Q: The target is the RNA-binding protein KhpA from Anaerococcus: MKELVETIVKELVKEKDQVEIEESRNDGEVNIIIHVAESDKGRVIGVRGNIINSIRTIARSAAIKENVKVNIKI

The starting design is an 86-residue minibinder: QIRLRLSEDVEFVFDSFEGAYEVARAFYIAFRFLASKQEGTKKLIKRMRKMFKFIEKLLKSGKGKKLLHKKLQNFMKEALKQIRSF

Modelled complex:
């Protein structure tokens, strides 16, 4: 999960070296925290939140077989 | 205003074709990564096909900036070709 999210985020930002993805797993939940440079937050959120919501949809689609709830914050 | 509904719980609202292109590109990046890992991507591929078909229909029926419109068409053609090989 972390690697998938990291790959997407790094393609969206200017400061690729400041990208850090935290992943934690608790009983049927996967929690992802996206860290990027302050100047790159808008690129990851996107207009109307469309980009961050795309990332959420992608992660949840990829996690179907795991039967986990995916939460993503930035 | 352009609406793309992937499921009962997943809907995107775009103000422009540029917004649609950004979302399509995010999904394609994910597809390429998961395919390179040979992981199960069936659900993601289904959603991507639905999204790409919707955007293709919008391009045929709508008006936008000619350059962006062409770029999006070329991207969609390439992406659909790659997806069909899986």
């Amino acid at each position: 999960m972390k690697e998938l999210v990291e790959t997407i985020v790094k393609e969206l930002v200017k400061e690729k070296d400041q990208v850090e993805i935290e992943e934690s797993r608790n009983d049927g939940e996967v929690n992802i925290i996206i860290h990027v440079a302050e100047s790159d937050k808008g690129r990851v959120i996107g207009v109307r939140g469309n980009i961050i919501n795309s990332i959420r949809t992608i992660a949840r689609s990829a996690a179907i077989k795991e039967n986990v709830k995916v939460n993503i914050k930035i | 205003q352009i609406r793309l509904r992937l499921s009962e719980d997943v809907e995107f609202v775009f103000d422009s074709f540029e917004g649609a292109y950004e979302v399509a590109r995010a999904f394609y990046i994910a597809f390429r990564f998961l395919a390179s890992k040979q992981e199960g991507t069936k659900k993601l591929i289904k959603r991507m096909r639905k999204m790409f078909k919707f955007i293709e229909k919008l391009l045929k029926s709508g008006k936008g900036k000619k350059l962006l419109h062409k770029k999006l068409q070329n991207f969609m053609k390439e992406a659909l070709k790659q997806i069909r090989s899986f």

How does it sit on the target?

A: All structures and outcomes here are computed, not measured, and real binding may differ. The binder's first helix lays Phe27, Ile29, Ala30, Phe33 and Leu34 across a helical face that includes the target's Leu4, Ile8 and Ile58. Its second strand runs past the target's Asn50, and its second helix reaches the target's Ser61 and Ile64.

Q: What happens with proline in place of Leu44?

A: Predicted binding is far weaker. Leu44 rests against the target's Ile58 and Ser61, whereas the variant cannot be placed reliably. Proline lacks a backbone hydrogen-bond donor and probably disrupts the second helix.

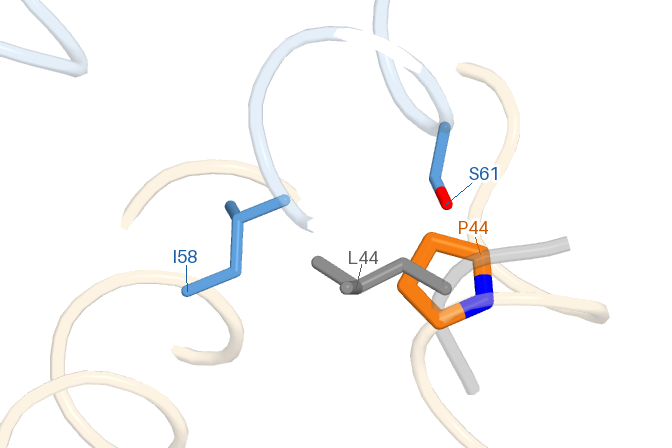
Proline in place of Leu44 near the target's Ile58 and Ser61, with the old side chain gray, the new one orange and target residues blue. In every panel, a dashed line is a polar contact in that particular model; the description keeps to bonds found in a majority of the models.

Q: And aspartate in place of Gly19?

A: This is a better predicted binder and becomes the current lead. Glycine has no steady partner, while aspartate touches the target's Val47. The side chain may help by extending the first helix's contact to that loop.

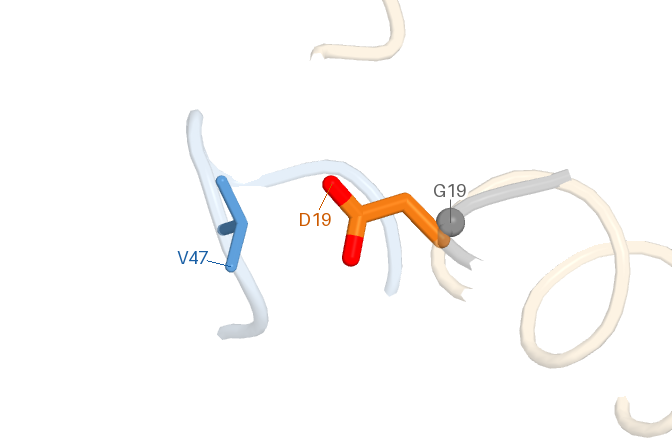
Aspartate in place of Gly19, beside the target's Val47.

Q: What about aspartate in place of Ala30?

A: The substitution is predicted to be strongly deleterious. Alanine nestles against the target's Ile8 and Ile58, and no dependable binding arrangement emerges with aspartate. Burying a charge between those hydrophobic residues is probably costly.

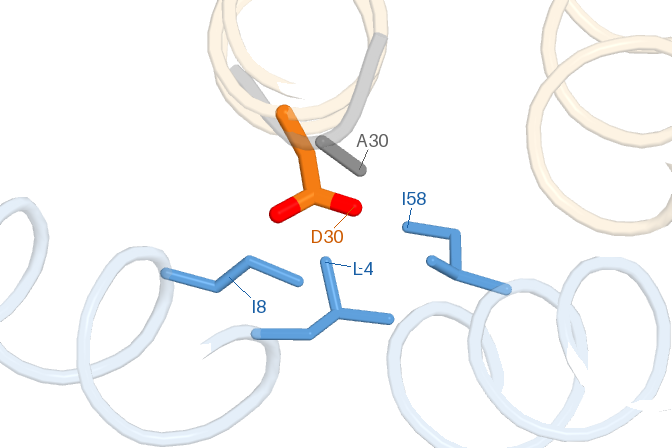
Aspartate in place of Ala30, overlaid on the earlier pose with the target's Leu4, Ile8 and Ile58.

Q: Suppose a step combines asparagine in place of Val13 and leucine in place of Ala26?

A: The pair is predicted to be neutral and is not kept. On the strand, Asn13 preserves the backbone hydrogen bond to the target's Asn50 but loses valine's contact with Arg48. On the first helix, Ala26 only grazes the target's Ser54 and Ile58, whereas leucine reaches its Leu12 and Ile51. The binder gains a salt bridge from Arg25 to the target's Glu11, but losses at its own Asp19, Val23 and Ile29 may offset the gains.

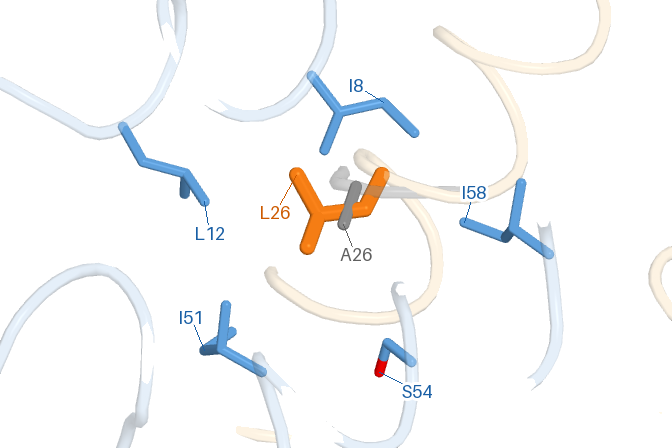
Leucine in place of Ala26, among the target's Ile8, Leu12, Ile51, Ser54 and Ile58.

Q: And valine in place of Ala26, with isoleucine in place of Leu58?

A: Predicted binding is stronger, so both join Asp19 in the current lead. Valine reaches the target's Leu12 and Ile51, plausibly filling hydrophobic space that alanine leaves open. Binder position 58, in the second helix, has no steady target contact either way, but the two effects cannot be separated.

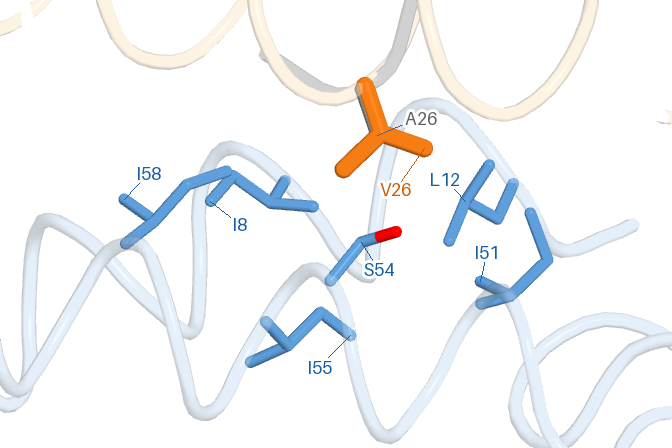
Valine in place of Ala26, with target residues including Leu12 and Ile51.

Q: How does tryptophan in place of Asp15 fare?

A: The predicted effect is negative. This loop position still touches the target's Arg48 but loses its salt bridge there, and the binder's Phe14 leaves the target's Asn50. Bulk seems a poor substitute for complementary charge.

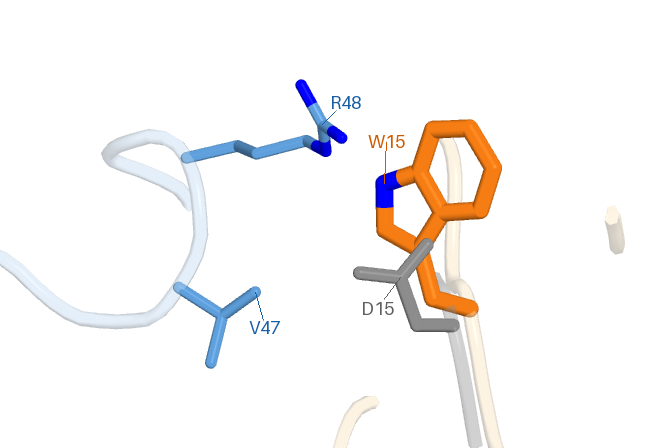
Tryptophan in place of Asp15, by the target's Val47 and Arg48.

Q: What does leucine in place of Lys43 do?

A: Predicted binding is about the same, so lysine stays. From the second helix, lysine touches the target's Ile64; leucine also touches Ser61, with no evident benefit.

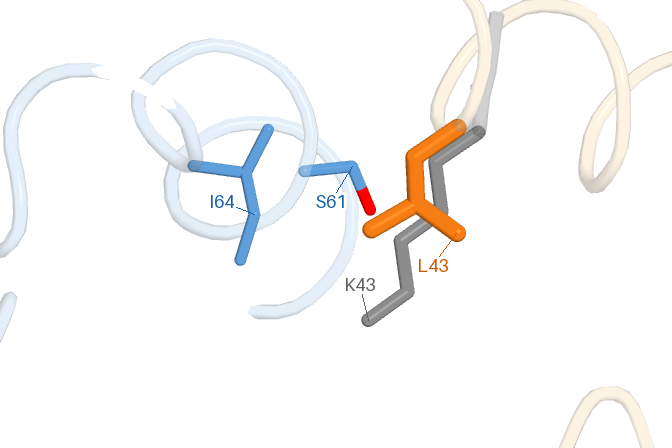
Leucine in place of Lys43, with the target's Ser61 and Ile64.

Q: And isoleucine in place of Val26?

A: It is a poorer predicted binder. Both residues meet the target's Leu12 and Ile51, but the binder's Ala30 now loses the target's Ile8. The extra bulk may nudge the helix away, which would also fit leucine's lack of gain in its paired step.

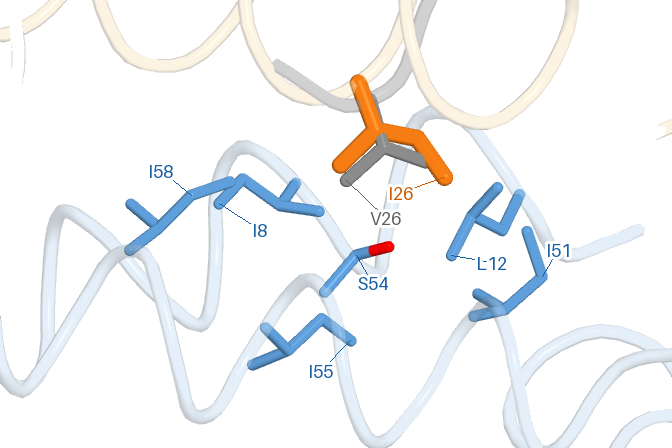
Isoleucine in place of Val26, with target residues including Ile8, Leu12 and Ile51.

Q: What comes of tryptophan in place of Phe14?

A: Predicted binding is weaker. Phenylalanine lies against the target's Asn50, which tryptophan hardly contacts. The binder's Phe12 and Asp15 also lose packing against the target's Asn50 and Arg48, respectively, suggesting that the larger ring unsettles the strand.

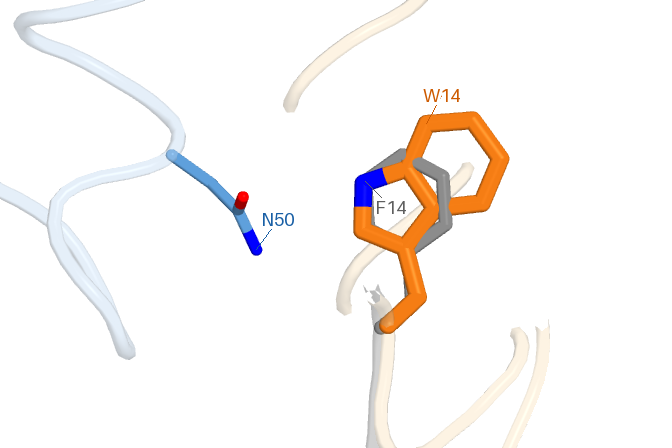
Tryptophan in place of Phe14, next to the target's Asn50.

Q: What about glutamate in place of Leu34?

A: This step is predicted to be deleterious. Leucine sits against the target's Leu4, while glutamate only brushes it, and the binder's Ala30 loses the target's Ile8. A carboxylate probably suits this hydrophobic patch poorly.

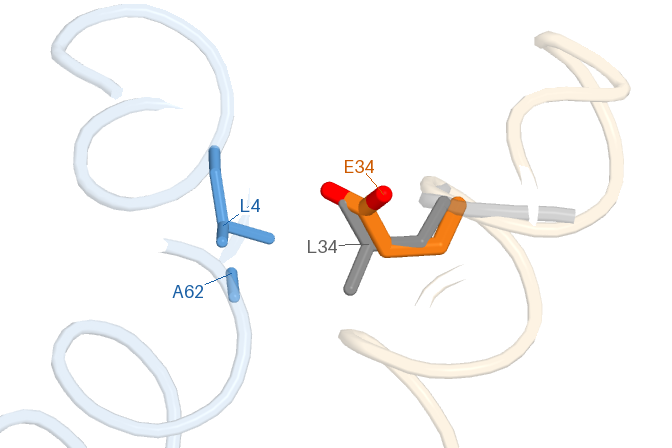
Glutamate in place of Leu34, near the target's Leu4 and Ala62.

Q: And glutamate in place of Met51?

A: This is a far better predicted binder and becomes the current lead. Neither residue at this second-helix position steadily touches the target, so direct contacts do not explain the gain. The modelled arrangement changes, however: the second helix leaves the interface and the third takes over, with Ile83 against the target's Ile58, Ser61 and Ala62. Glutamate may act indirectly, by altering how the binder's helices pack.

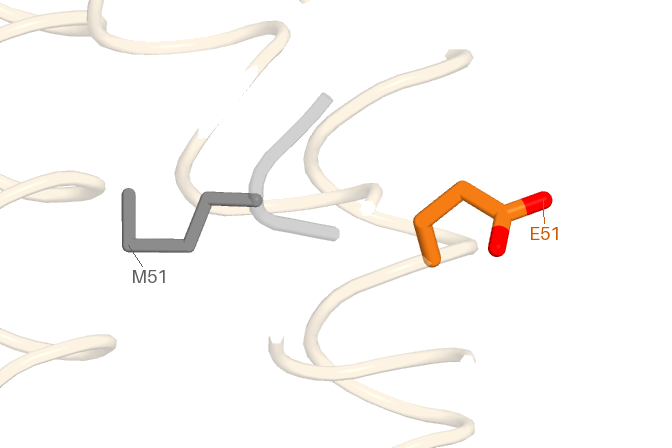
Glutamate in place of Met51, with the old binder overlaid on the new pose and no target residue near enough to draw.

Q: How about threonine in place of Phe12, with lysine in place of Val23?

A: Together their predicted effect is negative. Threonine gives up phenylalanine's contacts with the target's Asn53 and Ser54. Lysine trades valine's packing against the target's Asn50 for hydrogen bonds to that residue's backbone and to Ser54. The binder's Val13 also loses its backbone hydrogen bond, and Asp19 its contact. The new bonds apparently fail to compensate, though neither substitution can be blamed alone.

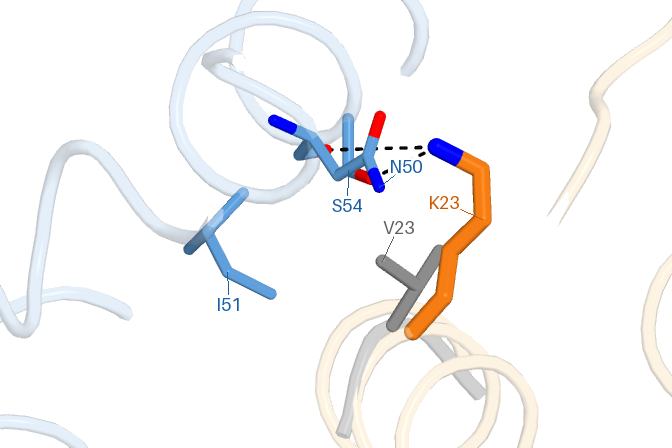
Lysine in place of Val23, with the target's Asn50, Ile51 and Ser54.

Q: And leucine in place of Phe14, with methionine in place of Ile83?

A: Predicted binding is essentially unchanged, and neither is kept. Leucine still touches the target's Asn50, while methionine retains the target's Ile58 but not Ser61 or Ala62. The binder's Val13 loses its hydrogen bond and Val26 gains contact with the target's Ser54, so the changes may roughly balance.

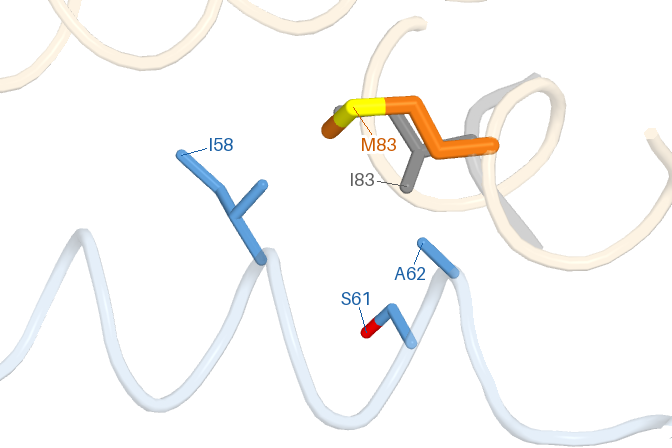
Methionine in place of Ile83, by the target's Ile58, Ser61 and Ala62.

Q: What happens with lysine in place of Phe33?

A: It is predicted to be neutral, so phenylalanine stays. Lysine keeps the contacts with the target's Glu3, Leu4 and Thr7 and adds a salt bridge to Glu3, while the binder's Phe27 loses the target's Ser54. Lysine's long carbon chain may stand in for the ring.

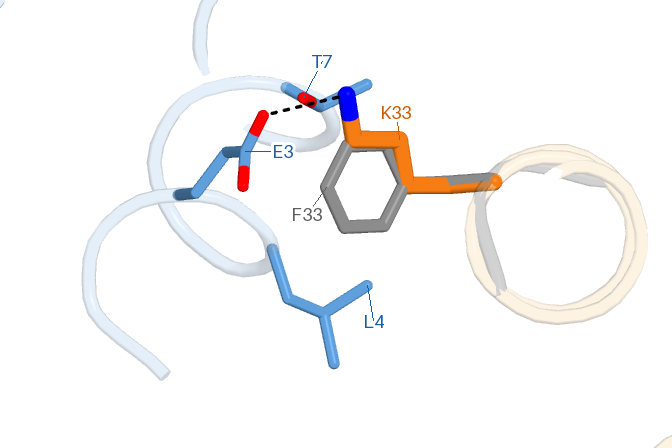
Lysine in place of Phe33, beside the target's Glu3, Leu4 and Thr7.

Q: What about glutamate in place of Arg84?

A: The predicted effect is negligible, and the current lead stands. This third-helix position shifts from the target's Ser61 to Ile64, and the binder's Leu80 settles against the target's Thr57 and Ser61. Neither charge forms a salt bridge with the target, which may explain the tolerance.

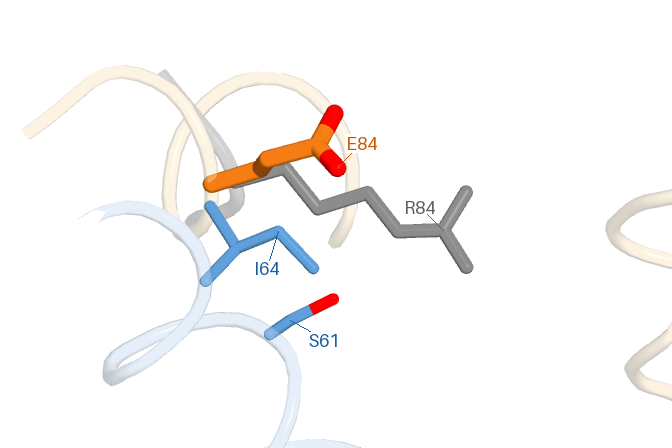
Glutamate in place of Arg84, with the target's Ser61 and Ile64.

Q: And glutamine in place of Leu80?

A: Predicted binding stays about level, and leucine is retained. Leucine skims the target's Thr57 and Ser61; glutamine hydrogen-bonds to Ser61, while the binder's Ile29 loses the target's Thr7. The new bond may merely replace one with water.

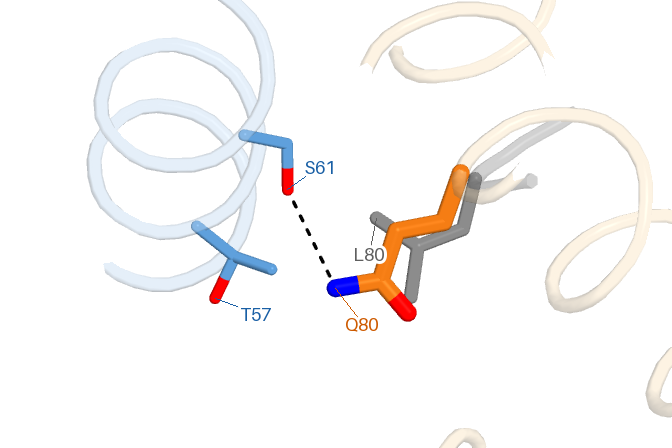
Glutamine in place of Leu80, near the target's Thr57 and Ser61.

Q: Which design comes out best overall?

A: The one carrying Asp19, Val26, Glu51 and Ile58, a far better predicted binder than the start, with a confidently modelled interface: QIRLRLSEDVEFVFDSFEDAYEVARVFYIAFRFLASKQEGTKKLIKRMRKEFKFIEKILKSGKGKKLLHKKLQNFMKEALKQIRSF

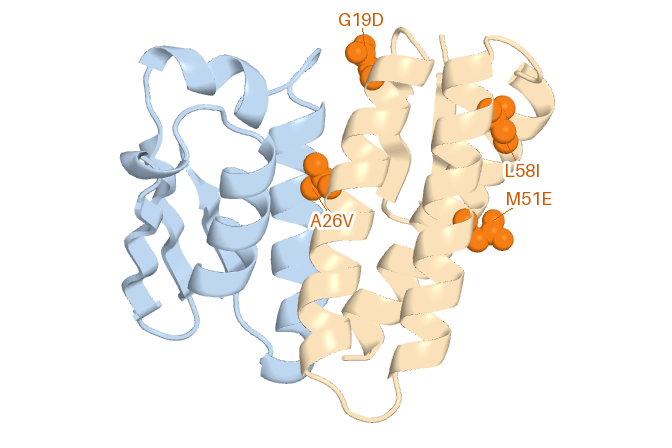
The final complex, with the target pale blue, the binder pale orange and side chains that differ from the start as orange spheres.

Q: So what does this target want from a binder?

A: The predictions favor a hydrophobic first-helix face over the target's Leu4, Ile8, Leu12, Ile51 and Ile58, with compact Val26, small Ala30 and nonpolar Leu34 on the binder. Binder position 33 accepts phenylalanine or lysine. Around the target's Val47, Arg48 and Asn50, they favor aspartates at binder positions 15 and 19 and a close-lying strand bearing Phe12 and Phe14, though leucine appears tolerated at 14. The binder's Glu51 is favored despite lying outside the interface, and comes with Ile83 meeting the target.

They disfavor proline at binder position 44, acidic residues at 30 or 34, tryptophan at 14 or 15, and isoleucine at 26. An added hydrogen bond or salt bridge does not by itself ensure stronger predicted binding.